Side-chain replacements in a minibinder against the Tir chaperone CesT

The starting design is a helical minibinder of 68 residues that cannot be placed with confidence on its target, the Tir chaperone protein (CesT) from Desulfovibrio. All structures and changes in binding described here are computational predictions, not experimental observations.

The target sequence is: MVSLDDKVRALAVTAGWKTPRPEQDGSYSFQLEDGLDLKLFSPDGRGCFLLADLLALPEAGYERDSLLRKVAGQQAGICRERASVVAVERREDAVARGLDGDRLILQSRVSVDAPQQQFDAAVRDFLNDLAWWKKSLGDSPREELPPMFSMSGTFFGGVY

The starting binder sequence is: SEELVAIFEDFARRNGIDEDLKDLMRAALEVFLEKVEEDDLDEEDAEYYLQNLMTRMLPFSRYLRRRQ

In silico complex, binder last:
Amino acid sequence: MVSLDDKVRALAVTAGWKTPRPEQDGSYSFQLEDGLDLKLFSPDGRGCFLLADLLALPEAGYERDSLLRKVAGQQAGICRERASVVAVERREDAVARGLDGDRLILQSRVSVDAPQQQFDAAVRDFLNDLAWWKKSLGDSPREELPPMFSMSGTFFGGVY
Amino acid sequence: SEELVAIFEDFARRNGIDEDLKDLMRAALEVFLEKVEEDDLDEEDAEYYLQNLMTRMLPFSRYLRRRQ
Repeated sequence: MVSLDDKVRALAVTAGWKTPRPEQDGSYSFQLEDGLDLKLFSPDGRGCFLLADLLALPEAGYERDSLLRKVAGQQAGICRERASVVAVERREDAVARGLDGDRLILQSRVSVDAPQQQFDAAVRDFLNDLAWWKKSLGDSPREELPPMFSMSGTFFGGVY
Repeated sequence: SEELVAIFEDFARRNGIDEDLKDLMRAALEVFLEKVEEDDLDEEDAEYYLQNLMTRMLPFSRYLRRRQ
């Protein structure tokens, strides 16, 4: 019924983002403020995957193990309330996206057939989760999201 | 619980997951085991949430490479 391209174009209009052209692999990328980069793609045309990079994994050893344990504990505590999840992306996959080494990534899924308002909300929620994880895993001076993600809700004006 | 451990081991075997992802999933298993022992989470719910979480943790980026 409705394509991912239709959904992404409408999202971009609502959010005030530049409408992206699909990349050669059929994915869409938004490079947002504060280094928040969002990728959307739908290999089967039914589910839309949301994907973002979090950080490079340290070399194997105590530091990597401690980080993975911290992430897993936090994720298990919130997985019932959030659609997004942290995953490990191996170097072989990360190189295809122009990154070096093994990565922690954030990923989620939303139906391409969902109503536009629900699709936009899923993207907003993903970006809020992404900001939360970046703050949780690093030193961030902000206790709240940038204005485009604020809890006051003007980021997706037509969605609220 | 032995059911949660069995679910984890079966999932890891069936999906051939690498050691870093397996370690992340094992840590999540340990949290769910603790929550069930403390009665913070019902065992049947924990089984559902663990399976759901592990399925969602399979990296989606590998599907980008299948374009070719």

Each design makes one replacement in the baseline, the best binder up to that point, and is compared with it.

The first design, Arg56Lys, exchanges one positive side chain for another in the binder's third helix. Without a reliable pose, the arginine has no assignable contacts. With lysine in place, the binder is predicted to underperform the baseline. Its position also remains uncertain, so contacts cannot explain the loss, and arginine stays.

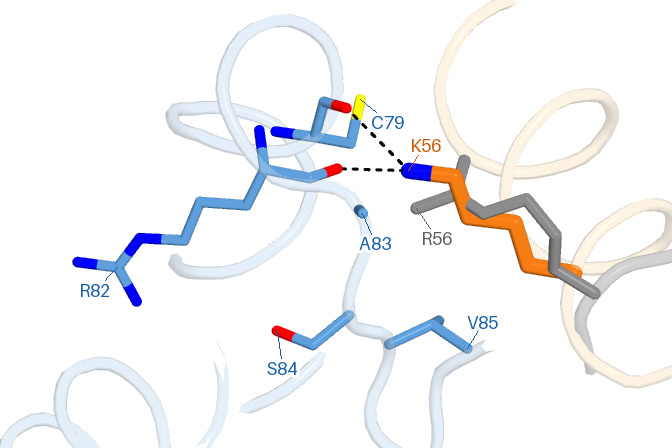
Arg56Lys, with the old side chain in gray, the new one in orange, and the target's Cys79, Arg82, Ala83, Ser84 and Val85 in blue. Only one of the repeated predictions is pictured each time, with dashes for its possible hydrogen bonds; a bond that most other predictions lack is treated as absent in the text.

Phe32Ile replaces an aromatic ring in the second helix, likewise without known contacts, with a smaller branched side chain. Predicted affinity stays about the same. There is still no dependable pose to interpret, and the baseline is unchanged.

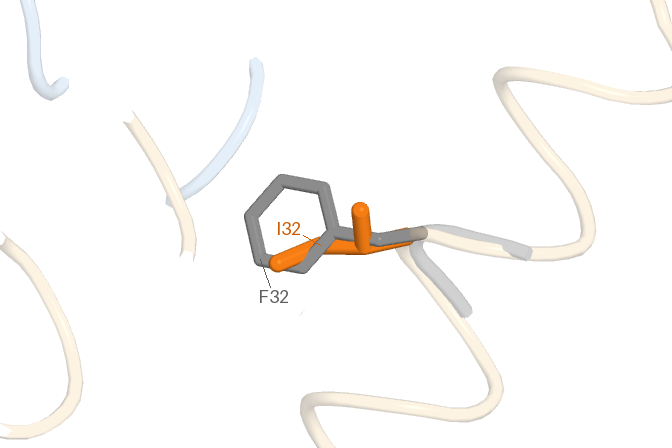
Phe32Ile, with the old binder laid onto the new pose and no target residue near enough to draw.

Tyr49Asp puts a short acid in the third helix, in place of a tyrosine whose partners are unknown. The variant's modelled grip is far tighter than before, and it becomes the baseline. The binder now has a defined position, with Asp49 resting against the target's Cys79 and Arg80 and forming a salt bridge to the arginine. This charge pair probably helps fix the orientation, although removing the bulky ring may also contribute.

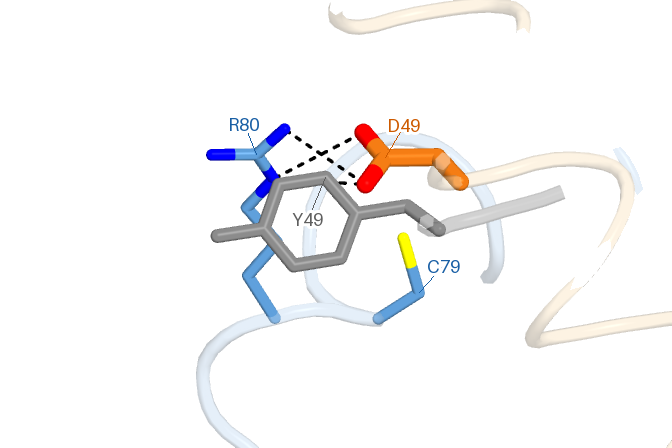
Tyr49Asp beside the target's Cys79 and Arg80.

Phe60Tyr adds a hydroxyl to a ring in the fourth helix that lies against Phe49 and Leu51 of the target's strands. The computation gives reason to expect stronger binding, and the replacement is carried forward. Tyrosine keeps both contacts, adds the target's Phe41 and Ile105, and hydrogen-bonds to its Glu89. Elsewhere, the binder's Asp20 meets the target's Leu57. Tyrosine seems to suit a hydrophobic patch with an acid at its edge, since it can satisfy both.

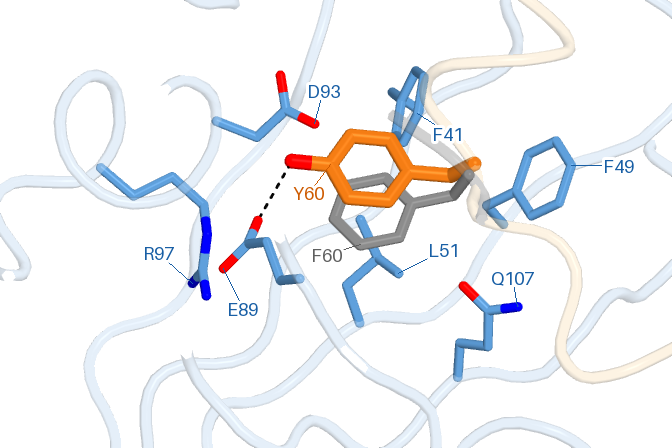
Phe60Tyr among the target's Phe41, Phe49, Leu51, Glu89, Asp93, Arg97 and Gln107.

Asp45Glu lengthens an acid in the third helix that also touches the target's Arg80 and pairs with its charge. With glutamate in place, the binder roughly matches the baseline in the prediction. The same packing and salt bridge form, suggesting that the flexible arginine accommodates either length. Aspartate is retained.

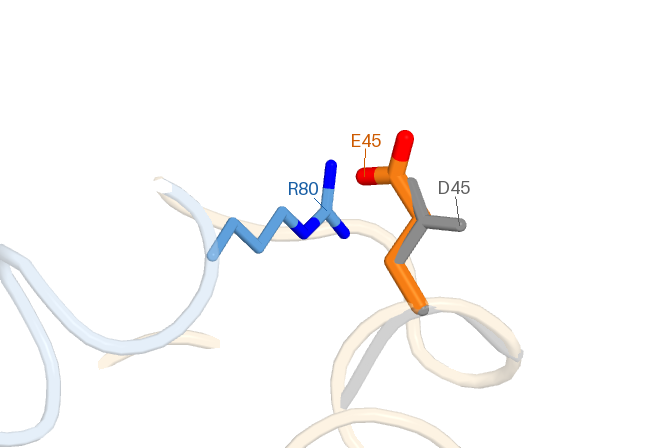
Asp45Glu next to the target's Arg80.

Asp23Asn removes the charge from a residue in the second helix that forms a salt bridge with the target's Arg64. Predicted affinity falls sharply, and the replacement is discarded. Asparagine touches the target's Phe155 instead. The binder's Leu21 and Ala27 lose their contacts with the target's Val88 and Leu68, respectively, although its Val31 gains one with Ala76. Since the two side chains are nearly the same size, the charge probably holds this end of the helix in place.

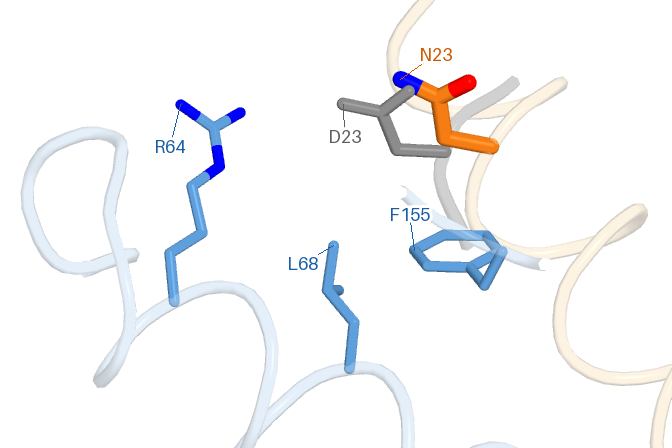
Asp23Asn with the target's Arg64, Leu68 and Phe155.

Glu30Leu substitutes a hydrophobic side chain for an acid in the second helix that only grazes the target's Arg69. The modelled grip is essentially no tighter or looser than before. Leucine finds no lasting partner, so the position appears peripheral, and the baseline stands.

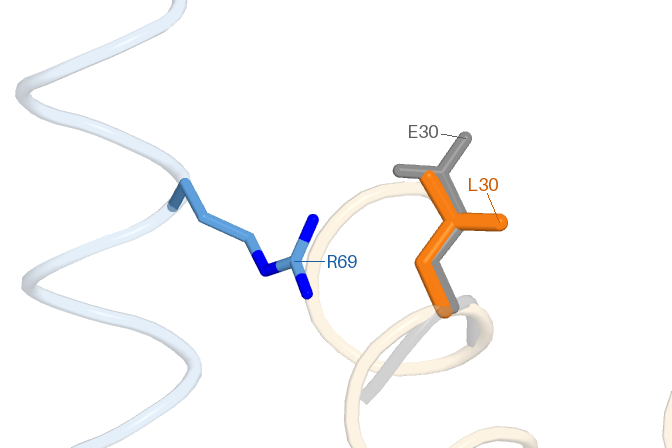
Glu30Leu near the target's Arg69.

Leu24Tyr enlarges a residue in the second helix that nestles among the target's Leu68, Val71, Ala87 and Val88. Binding is expected to be weaker, so leucine stays. Tyrosine trades Ala87 for the target's Ala72 and Val86, and hydrogen-bonds to its Gln75 and the Val86 backbone. However, the binder's Asp23 loses its salt bridge to Arg64, and its Asp20 and Leu21 lose packing. The ring probably displaces the helix, at a cost the new bonds do not repay.

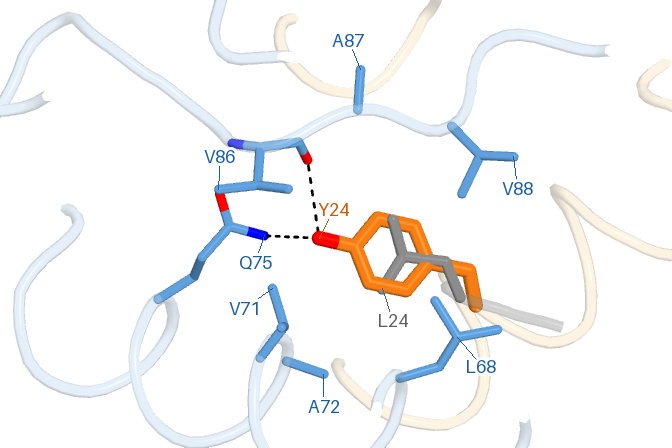
Leu24Tyr among the target's Leu68, Val71, Ala72, Gln75, Val86, Ala87 and Val88.

Arg56Leu returns to the third helix. In the current baseline, this arginine hydrogen-bonds to the backbone of the target's Cys79 and Arg82 and lies against its Val85, while its own backbone bonds to the target's Gln107. With leucine in place, the binder is predicted to fall far short of the baseline, and the replacement is rejected. The binder can no longer be placed reliably. Leucine's side chain cannot donate hydrogen bonds, so an anchor has probably been removed.

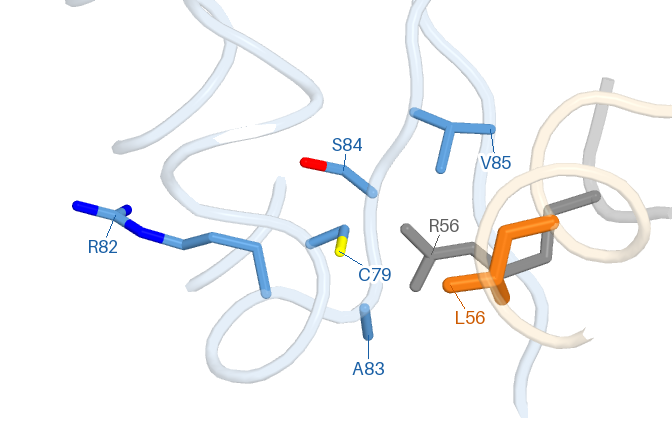
Arg56Leu with the target's Cys79, Arg82, Ala83, Ser84 and Val85.

Ala27Leu adds bulk where the second helix rests on the target's Leu68. Predicted affinity goes down, and alanine is kept. Leucine reaches the target's Arg69 as well, but its neighbors shift. The binder's Leu24 leaves the target's Ala87 and Val88 for Ala72, and its Val31 moves from Ala72 to Ala76. A small side chain seems necessary for the helix to lie close.

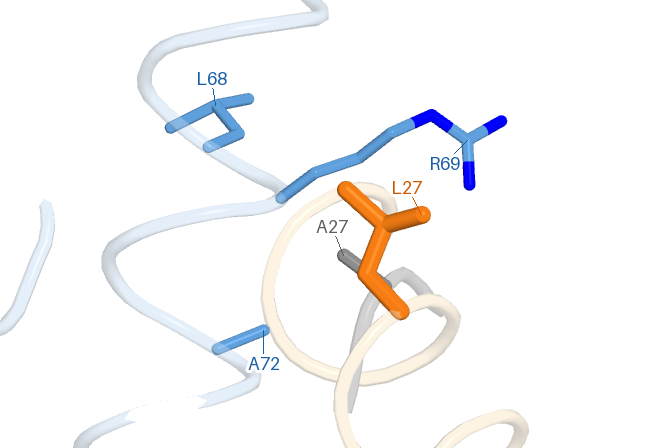
Ala27Leu against the target's Leu68, Arg69 and Ala72.

Arg56Glu reverses the charge of the residue that bonds to the target's backbone at Cys79 and Arg82. The computed grip is looser than before, and the baseline is unchanged. Glutamate preserves the Val85 contact and the main-chain bond to Gln107, but both bonds to the target's backbone disappear. Charge alone is unlikely to explain this position, because lysine also fares worse in the starting design and neutral leucine costs more than glutamate. Arginine's reach and multiple hydrogen-bond donors are the likelier requirement.

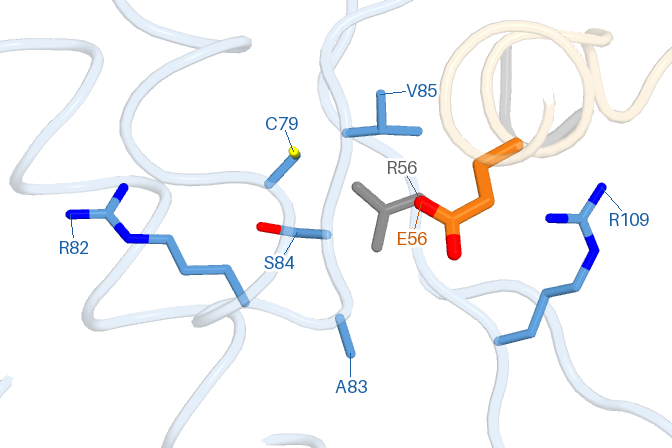
Arg56Glu with the target's Cys79, Arg82, Ala83, Ser84, Val85 and Arg109.

Leu58Ile alters a loop residue whose backbone hydrogen-bonds to the target's Gln107. Binding is expected to be about as strong as before, and leucine is retained. The bond persists, as befits an interaction that does not involve the side chain. Elsewhere, the binder's Asp20 exchanges its contact with the target's Leu57 for a salt bridge to Arg90, with no evident net benefit.

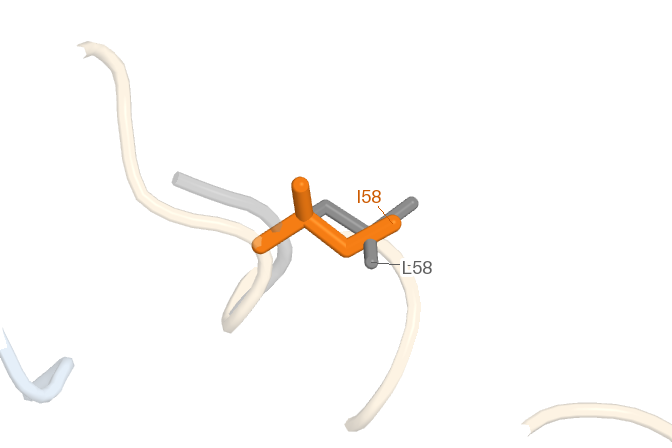
Leu58Ile, with no target residue near enough to draw.

Ala28Gln introduces a longer, polar side chain where the second helix just brushes the target's Ala72. With glutamine in place, the binder is predicted to outperform the baseline, and it becomes the new one. Gln28 packs against Ala72 and hydrogen-bonds both to that residue's backbone and to the target's Gln75. The binder's Asp20, Lys35 and Leu53 also gain contacts, while its Leu24 and Tyr60 lose minor parts of their packing. Glutamine apparently spans a gap and finds polar partners across it.

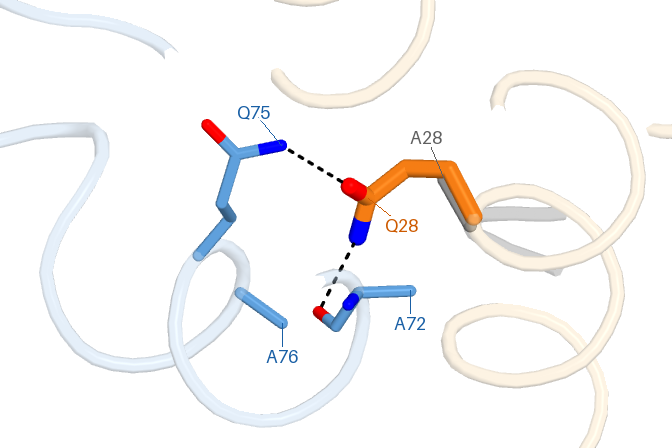
Ala28Gln beside the target's Ala72, Gln75 and Ala76.

Asn52Arg places a long, positive side chain at a position in the third helix that has no persistent target contact. Predicted affinity is about the same, and asparagine stays. The new arginine hydrogen-bonds to the backbone of the target's Cys79, but the binder's Arg56 loses its own bond there. One donor seems simply to take over from another.

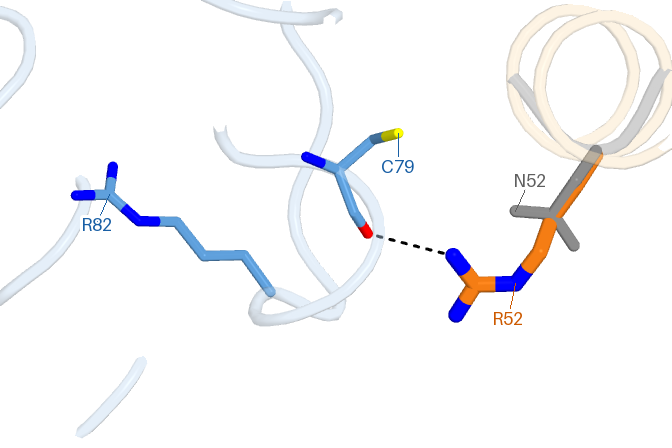
Asn52Arg near the target's Cys79 and Arg82.

Leu21Trp enlarges a residue in the second helix that touches the target's Val88. The modelled grip is looser than before, so leucine is kept. Tryptophan retains Val88 and reaches the target's Arg90, but the neighboring binder residue, Asp20, loses its packing on the target's Leu57 and Asp102. The binder's Tyr60 also trades Phe41 for Ile105. The large ring may disturb the surrounding fit more than it adds to it.

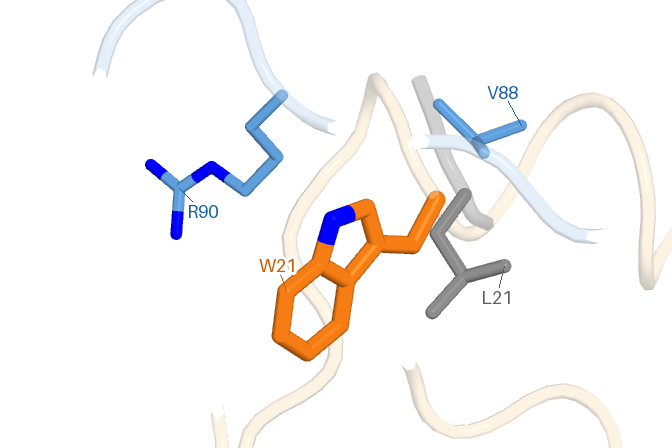
Leu21Trp against the target's Val88 and Arg90.

Asp18Tyr replaces a loop acid that touches and forms a salt bridge with the target's Arg90, while also lying near the like charge of its Asp102. The prediction points to weaker binding, and aspartate is retained. Tyrosine still rests on Arg90, but the salt bridge is gone, as is the contact between the binder's Asp20 and the target's Leu57. The attraction to Arg90 appears to outweigh the repulsion from Asp102.

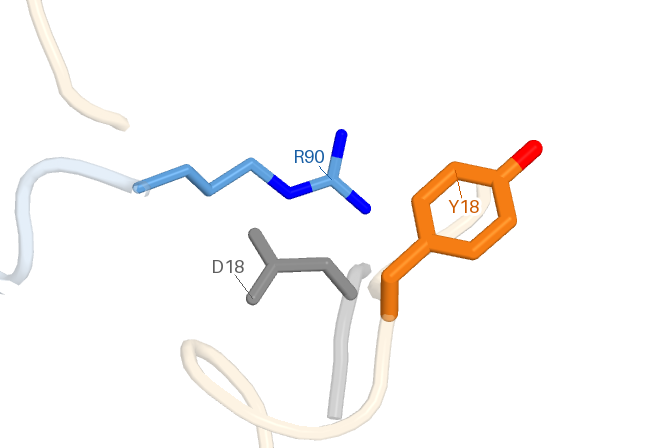
Asp18Tyr beside the target's Arg90.

The best design overall carries Tyr49Asp, Phe60Tyr and Ala28Gln. It has a confidently modelled interface and is predicted to bind far better than the starting design.

Its sequence is: SEELVAIFEDFARRNGIDEDLKDLMRAQLEVFLEKVEEDDLDEEDAEYDLQNLMTRMLPYSRYLRRRQ

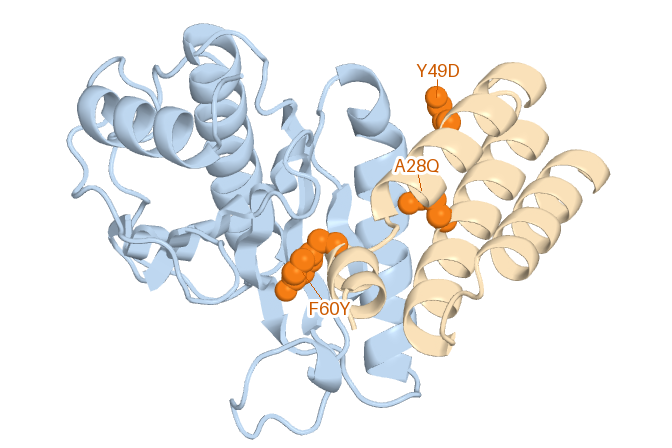
The final complex, with the target in pale blue, the binder in pale orange and the side chains that differ from the start as orange spheres.

Against this target, the predictions favor a binder that places acids opposite its arginines: Asp18 at Arg90, Asp23 at Arg64, Asp49 at Arg80, and either aspartate or glutamate at position 45, also at Arg80. They favor arginine at binder position 56, which in the final model bonds to the target's backbone at Cys79, Arg82, Ala83 and Ser84. Between these polar anchors, the preferred hydrophobic residues are modest in size, with the binder's Leu21, Leu24 and Ala27 covering the surface around the target's Leu68, Ala87 and Val88. Glutamine at binder position 28 supplies hydrogen bonds to the target's Ala72 and Gln75, and tyrosine at position 60 joins aromatic packing on the strands with a bond to Glu89.

Binder positions 30, 52 and 58 tolerate the replacements tried without a predicted gain, as does position 32 in the starting design. The changes to avoid, according to the predictions, are removing the charge at 18 or 23, replacing Arg56, and adding bulk at 21, 24 or 27, where new contacts come at the expense of those the neighboring residues already make.